# Mutating a nanobody against a Crp/Fnr family transcription regulator

A surface that mixes nonpolar side chains, exposed backbone and charges of both signs makes competing demands on a binder. The binder must cover the nonpolar groups, replace the hydrogen bonds of any water it displaces, and approach each charge without being repelled by its neighbor. The site studied here, on a Crp/Fnr family transcription regulator from Hyphomicrobiaceae, posed this problem.

Target sequence: MTDVPFDFGFFEKFLIPLKRFRAGEKIFQEGEAGQAMYVVLEGKVDITLGQTVLETVGLHGIFGEMALIEHALRSADAIAKAATEVAVIDTNAFVKLVSNNPHFSLYVMRQMASRVRRMNTRL

Starting nanobody: QLQLVESGGGLVQAGGSLRLSCTASGSIYQAGWFRQGPGKEREFVAVINLVADRTYYVDSVKGRFTISRDNAKNTLYLQMNSLKSEDTAVYYCAARSDWDPSSEIYWGKGTRVTVSS

Co-folded model of the target and the binder:
């Protein structure tokens, strides 16, 4: 894992909510309006469409960012694969985090670019 | 609407101790202490996530300050030991009532701490 621009205190010092999910709990489902992205702080999250797992997101990975960035409905389900803790980041929180450390925006962009790269290798 | 009331501030000699209290009018999901020194911007001091029962501190107070809570009283505490003149500030309590990021962060009016040398 490459270095991340944050430690445990990065989210807490802005009172960014941290939420825990049990294995099997749904974090969000396809078709919901989404106004937050998530960063995995512990555990793993399966991104699924129907019964197909499209991606498993682990420690420091992001998910749900497209709904935040594009103001779009959720394109898949997000389900905790194990006991999982996430930071819950809405638009206002995202702006505050970027304002405090612009490298956070670069980190998000790198995560998205890596995802696109993986999709291209499957074509 | 959540209301937060701080107390316990005062004048104390360097090396001394104070305990600040923050009483909430309702349930707290995540709460913390912030401070604003003379001529400075408000800064983070300590936070507790009441669901995960986890705490985090700014480096300058680690080992000297302890955040804690009493759920039965809806009260948050900040135990401040080994106080330094740099700790002089108005201390504010802030809290969220749930995990929903669209919920407001509520702030108290603050309590003044003055550390004399």

All structures and effects were computed rather than measured, with each outcome resting on how a structure prediction model scored the interface. Residues are numbered sequentially along each chain, without an antibody numbering scheme.

In the starting design, the first lead, nanobody Tyr29, Gln30 and Arg96 hydrogen-bonded to the backbone of target Leu18, Ile16 and Leu15, respectively. Nanobody Gln30, Phe34 and Ile105 gathered around target Leu15, while the binder's Trp99 and Pro101 rested on target Val88. Nanobody Arg54 formed a salt bridge with target Glu85, close to the like charge of target Arg20.

## A52L+R54Y+R96W+S102Y

The mutant A52L+R54Y+R96W+S102Y ranked far lower than the starting design and could not be placed reliably on the target. It removed both the Arg54 salt bridge to target Glu85 and the Arg96 side chain that bonded to the backbone of target Leu15. Either loss, or the bulk of the replacements, could have been responsible.

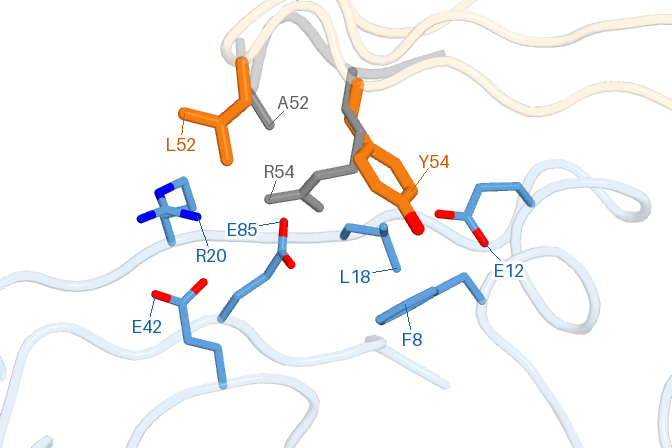
R54Y and A52L are laid onto the earlier pose near target Glu12, Arg20, Glu42 and Glu85, with old side chains gray, new ones orange and target residues blue. In every panel, a dashed line is a polar contact in that particular model; the discussion ignores those that don't recur across predictions.

## S102E

With S102E alone, predicted affinity decreased. Ser102, in the third binding loop (CDR3), had only grazed target Asp90, and glutamate made similarly marginal contact with target Gln35 and Asp90. In this pose, the mutation probably brought two negative charges together with nothing in return.

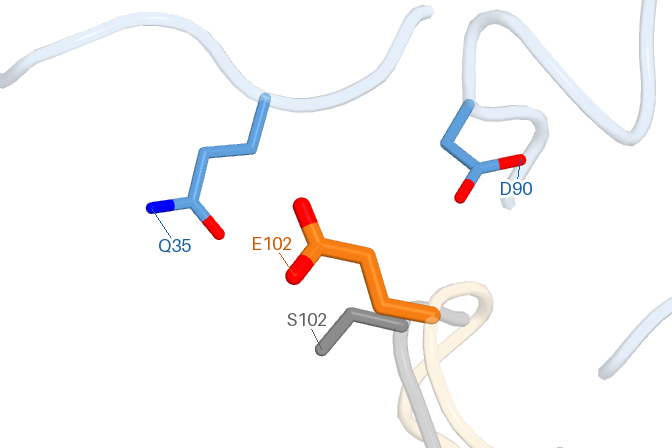
S102E is shown beside target Gln35 and Asp90.

## Y29D+Q30I+W99Q+P101K

Combining Y29D+Q30I+W99Q+P101K left the ranking about the same, so the starting design remained the current lead. Nanobody positions 29 and 30 lost their hydrogen bonds to the target backbone, and positions 99 and 101 let go of target Val88. New packing may have compensated: Ile30 lay against target Glu12 and Leu15, and nanobody Val51, Tyr56 and Arg96 gained contact with target Arg20, Lys13 and Leu15, respectively.

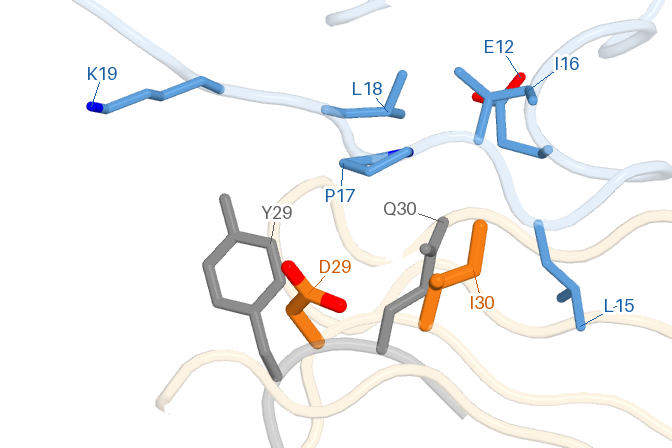
Q30I and Y29D appear with target Glu12 and the stretch from Leu15 to Lys19.

## V51R+D98L+S102E+I105A

The mutant V51R+D98L+S102E+I105A was predicted to bind more tightly and became the current lead. The pose shifted. Where Val51 in CDR2 had made no lasting contact, Arg51 formed a salt bridge with target Glu85 and lay against target Arg20 despite their like charges. Glu102 paired with target Lys19, Ala105 kept little of isoleucine's contact with target Leu15, and position 98 stayed off the interface.

S102E, unfavorable alone, thus found a positive partner in the new pose. Both new salt bridges plausibly helped, but neither was tested separately here.

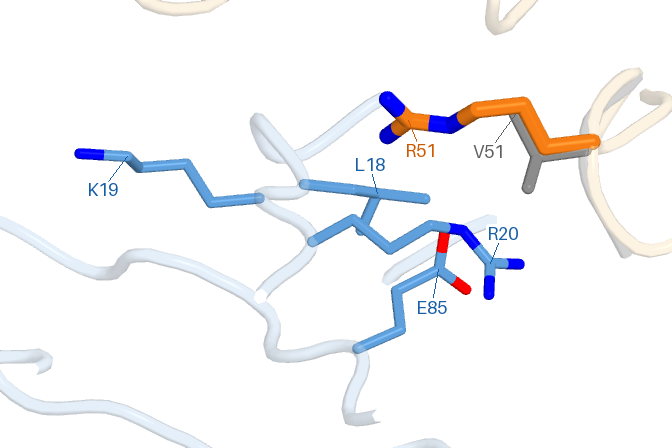
V51R is shown near target Leu18, Lys19, Arg20 and Glu85, with the old binder laid onto the new pose.

## R51D

Reversing a charge with R51D sharply decreased predicted affinity, and no dependable pose emerged. Arginine had reached along target Arg20 and paired with target Glu85. Aspartate might seem a natural partner for that target arginine, but it is short and would probably be repelled by the glutamate.

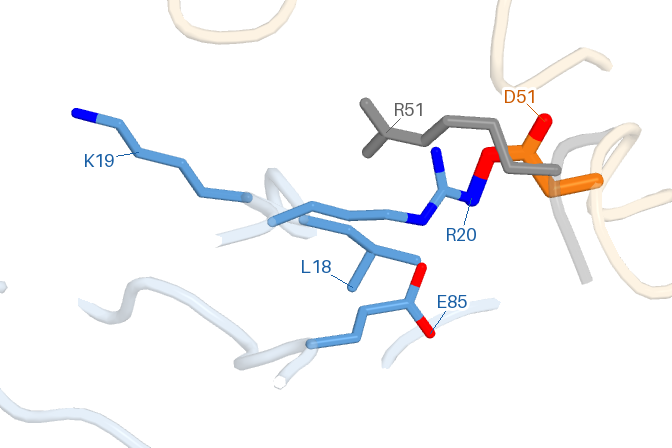
R51D is drawn with target Leu18, Lys19, Arg20 and Glu85.

## Q30M+A52Y+R54Y+E102M

The combination Q30M+A52Y+R54Y+E102M ranked lower than the current lead. Met30 touched target Glu12, Leu15 and Leu18 but lacked glutamine's hydrogen bond, while Tyr52 gained hydrogen bonds to target Glu42 and Glu85. Tyr54 gave up the salt bridges that arginine had made in this pose with target Glu12, Glu42 and Glu85. Met102 exchanged the pairing with target Lys19 for contact with target Pro17 and Val88. Together, the losses apparently outweighed the gains.

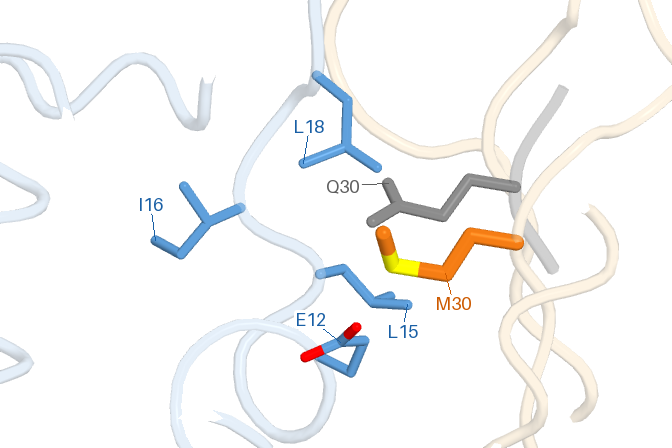
Q30M is shown among target Glu12, Leu15, Ile16 and Leu18.

## A52S

Predicted affinity was essentially unchanged by A52S, which was not kept. Ala52 had only brushed target Arg20 and Glu42, and serine found no steady partner for its hydroxyl, consistent with a position at the rim of the interface.

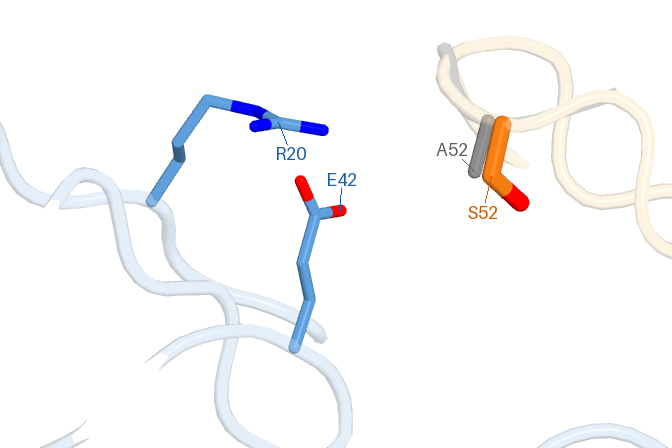
A52S appears near target Arg20 and Glu42.

## Q30L

The CDR1 mutation Q30L increased predicted affinity and was carried forward. Glutamine had contacted target Leu15 and Leu18 and hydrogen-bonded to the backbone of target Ile16. Leucine lost that bond, kept both nonpolar contacts and added target Glu12, while nanobody Arg96 gained packing against target Leu15. A well-fitting hydrocarbon side chain seemed to be worth more here than the hydrogen bond, perhaps because burying an amide requires stripping away its water.

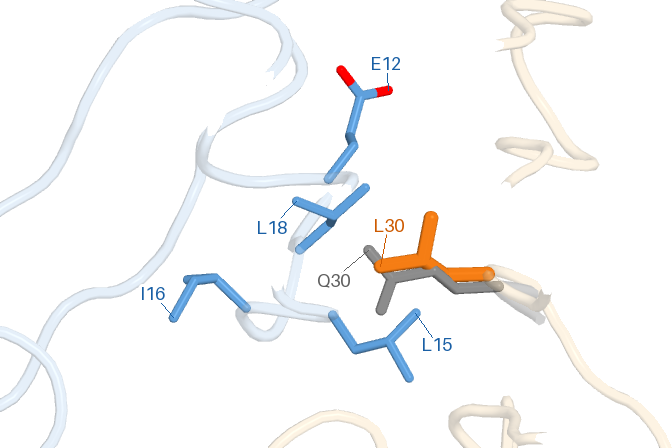
Q30L is drawn with target Glu12, Leu15, Ile16 and Leu18.

## I28T+A52S+T55I+L98R

The mutant I28T+A52S+T55I+L98R ranked about level with the current lead and was set aside. Nanobody positions 28, 55 and 98 had no persistent target contact before or after, and Ser52 only skimmed target Glu12 and Glu42. The changes in polarity and charge were probably tolerated because they lay outside the main contact surface.

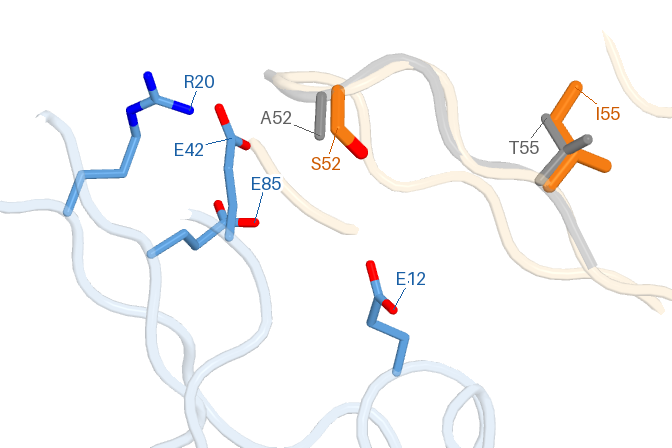
A52S and T55I are shown with target Glu12, Arg20, Glu42 and Glu85.

## V47F+N49K+R96M+E102M

With V47F+N49K+R96M+E102M, the nanobody was predicted to bind far more weakly, and its placement became uncertain. Each original residue had been engaged: Val47 with target Leu15, Asn49 with target Glu12 and Glu85, Arg96 with target Leu15 through Pro17, and Glu102 with target Lys19. Methionine can reproduce neither arginine's hydrogen bond nor glutamate's salt bridge, though the decline could not be assigned to one mutation.

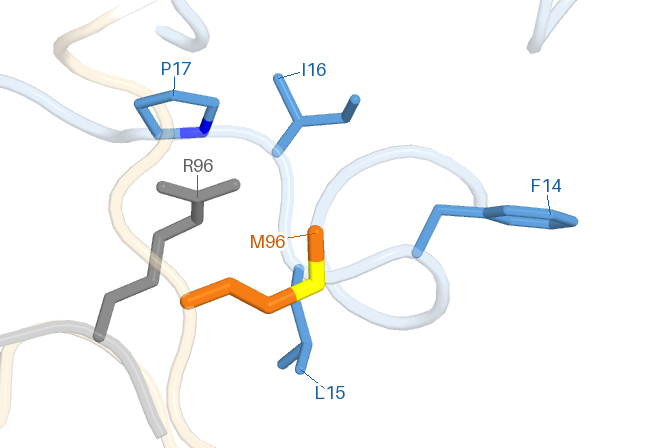
R96M is laid onto the earlier pose beside target Phe14, Leu15, Ile16 and Pro17.

## L30W

Enlarging position 30 with L30W made the design rank far lower, with no reliable pose. Leucine had fitted among target Glu12, Leu15 and Leu18. Tryptophan is also hydrophobic, but its rigid double ring was probably too large for that space.

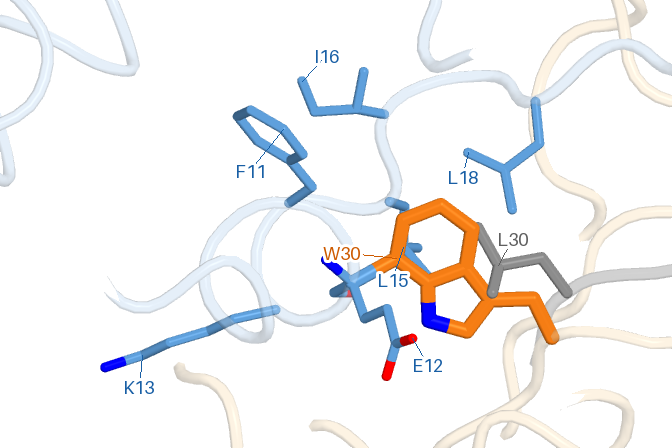
L30W appears with nearby target residues, including Glu12, Leu15 and Leu18.

## A52S on the Leu30 background

When A52S was tested alone in the lead carrying Leu30, the ranking held steady and the lead stayed in place. Alanine's glancing contacts with target Arg20, Glu42 and Glu85 narrowed to Glu42 alone, suggesting that they contributed little.

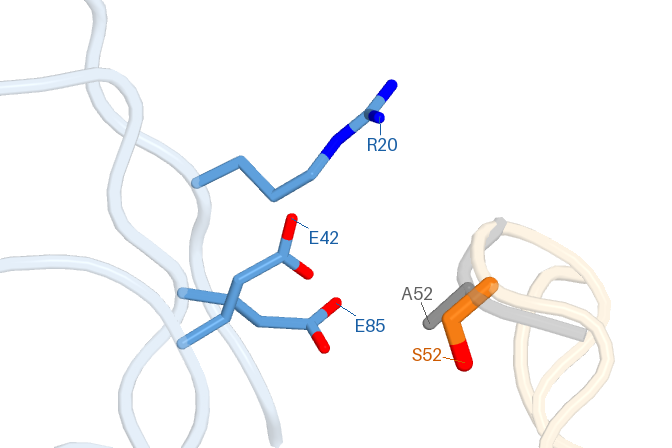
A52S is drawn beside target Arg20, Glu42 and Glu85.

## A52S+D53G+R54L+S103G

The mutant A52S+D53G+R54L+S103G ranked higher and became the current lead. None of the new residues made sustained contact with the target, and Leu54 gave up arginine's salt bridges to target Glu12 and Glu85. Elsewhere, nanobody Tyr56 gained packing against target Phe8, and nanobody Arg51 no longer held its charge close to target Arg20.

The glycines may have let the loops settle differently, but the contacts at the mutated positions did not explain the gain. The Arg54 salt bridges were evidently dispensable in this combination.

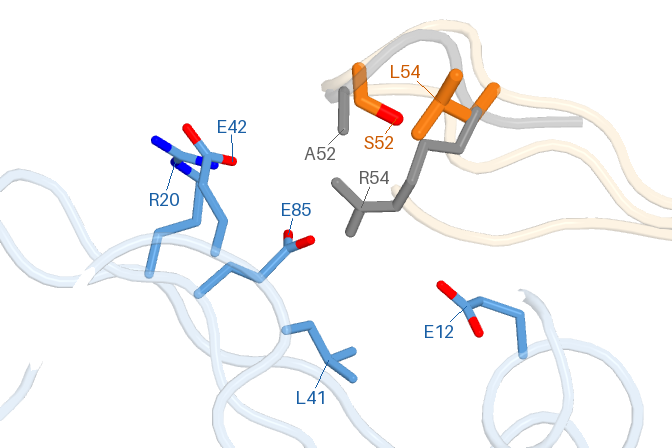
R54L and A52S are shown with target Glu12, Arg20, Leu41, Glu42 and Glu85.

## R96N+L98R+W99S+E102D

After R96N+L98R+W99S+E102D, predicted affinity decreased. Asn96 preserved the hydrogen bond to the backbone of target Leu15 but lost arginine's contact with target Pro17. Asp102 retained the salt bridge to target Lys19, and positions 98 and 99 remained unengaged. Nanobody Tyr56 also left target Phe8, and nanobody Asn49 switched from target Glu85 to Glu12. Thinner packing was a possible cause, even though the mutated residues kept their polar links.

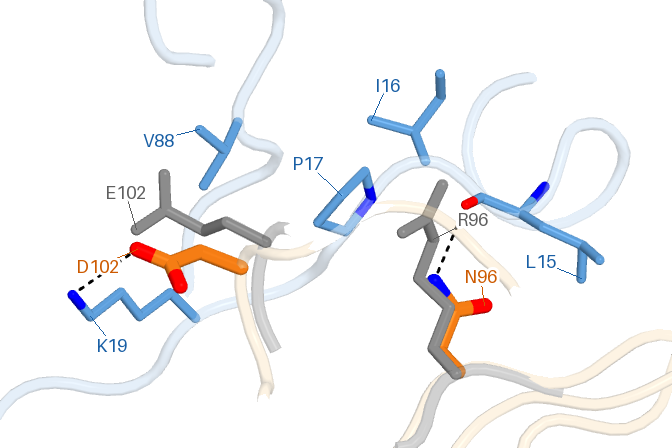
R96N and E102D appear with target Leu15, Ile16, Pro17, Lys19 and Val88.

## Y29L+N49Y+Y56L+R96T

The mutant Y29L+N49Y+Y56L+R96T ranked far below the current lead and had no well-defined position on the target. It replaced the side chains that hydrogen-bonded to target Leu18, Glu85 and Leu15, along with the Tyr56 ring that covered target Phe8, Gly9 and Glu12. Disturbing so much of the interface at once probably left too little to hold the pose.

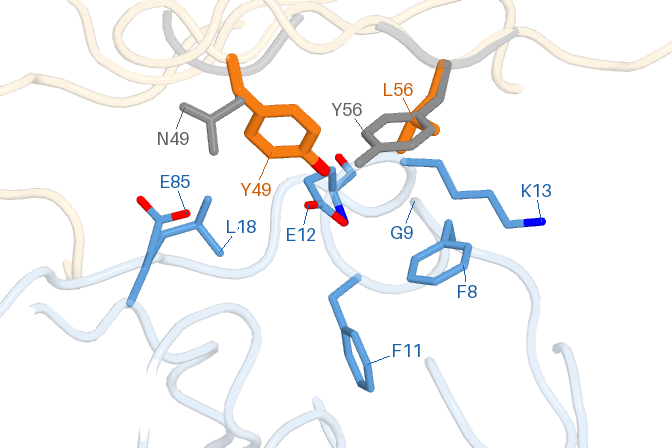
N49Y and Y56L are laid onto the earlier pose near target Phe8, Gly9, Glu12 and Glu85.

## L30I

The L30I mutant was predicted to bind more weakly. Isoleucine still met target Glu12 and Leu15 but no longer reached target Leu18. The two side chains are isomers, so shape was the likely cause: isoleucine branches nearer the backbone and carries less bulk at its tip.

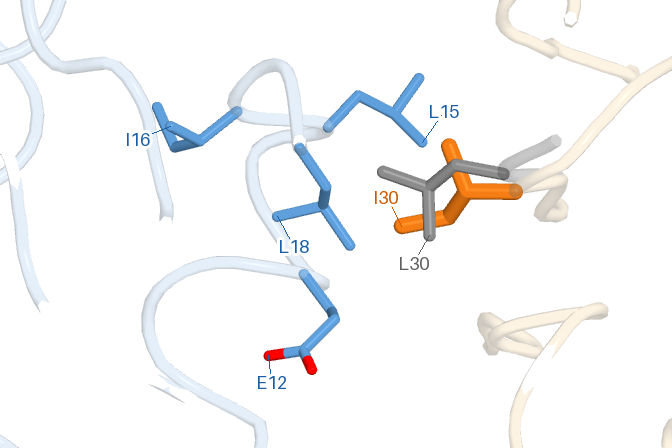
L30I is shown among target Glu12, Leu15, Ile16 and Leu18.

## V47L+N49D+R51P+P101E

Introducing V47L+N49D+R51P+P101E greatly decreased predicted affinity and left no trustworthy pose. Asn49 and Arg51 had both engaged target Glu85, so the mutations removed a salt bridge and may have set a negative charge beside that glutamate. Proline could also have distorted CDR2. The changes at Val47, which had contacted target Glu12, and at the peripheral Pro101 could not be judged separately.

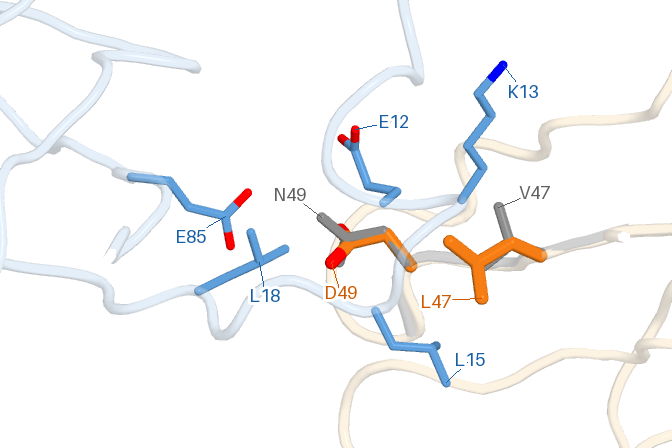
V47L and N49D are laid onto the earlier pose near target Glu12, Lys13, Leu15 and Glu85.

## Y29L+R51V+Y56H+R96N

The combination Y29L+R51V+Y56H+R96N was predicted to bind much more weakly, with no convincing placement. Leu29 could not make tyrosine's hydrogen bond to target Leu18, and Val51 could not pair with target Glu85. The smaller His56 and Asn96 may also have covered less of target Phe8 and Pro17. Val51 and Asn96 had each occurred in designs with defined poses, so neither necessarily prevented one alone.

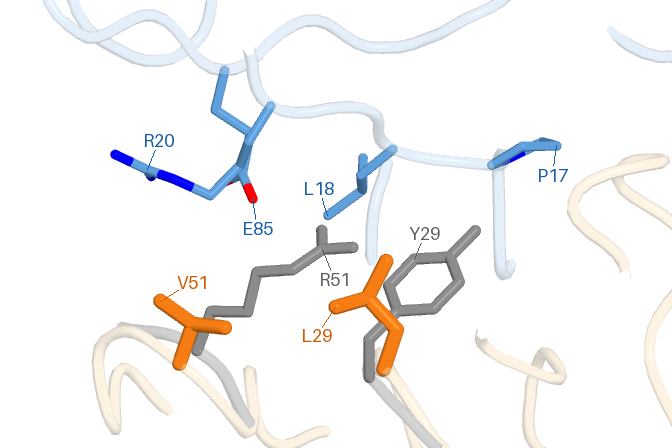
R51V and Y29L are laid onto the earlier pose beside target Pro17, Leu18, Arg20 and Glu85.

## The final design and what the target favored

The best design carried Q30L+V51R+A52S+D53G+R54L+D98L+S102E+S103G+I105A. It ranked far higher than the starting nanobody, and its interface was predicted with confidence.

Final sequence: QLQLVESGGGLVQAGGSLRLSCTASGSIYLAGWFRQGPGKEREFVAVINLRSGLTYYVDSVKGRFTISRDNAKNTLYLQMNSLKSEDTAVYYCAARSLWDPEGEAYWGKGTRVTVSS

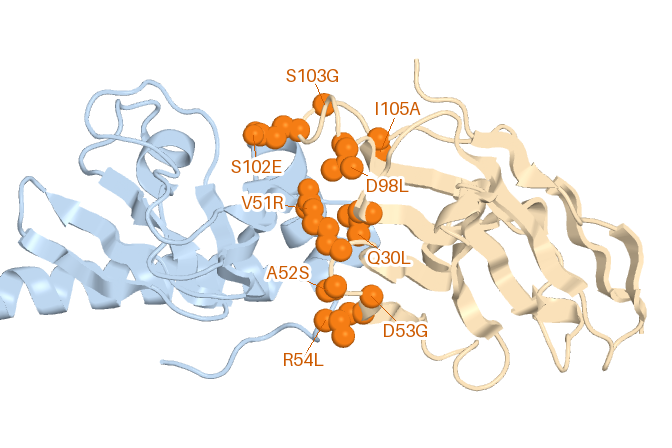
The whole final complex is shown with the target pale blue, the binder pale orange and side chains that differ from the start as orange spheres.

The predictions favored a closely fitted nonpolar center flanked by matched charges. Single mutations gave the clearest evidence at two nanobody positions. At position 30, leucine spanned target Glu12, Leu15 and Leu18 and outranked glutamine, isoleucine and especially tryptophan. At position 51, a long, positive arginine reaching target Glu85 was strongly preferred to aspartate.

Support for the other positions came mainly from contacts and combined mutations. Nanobody Tyr29 and Arg96 offered both packing and hydrogen bonds to the backbone of target Leu18 and Leu15, and nanobody Asn49 bonded to target Glu85. The binder's aromatic Phe34, Phe44 and Tyr56, with its smaller Val47, covered target residues between Phe8 and Leu15. An acid at nanobody position 102 appeared suitable only when the pose brought it to target Lys19, whereas positions 28, 55 and 98 tolerated change, and position 52 accepted alanine or serine.

Overall, the predictions favored keeping these hydrogen bonds and aromatic contacts while avoiding an oversized or beta-branched residue at position 30, an acid facing target Glu85 or Asp90, and the replacement of several of the final interface's polar anchors at once.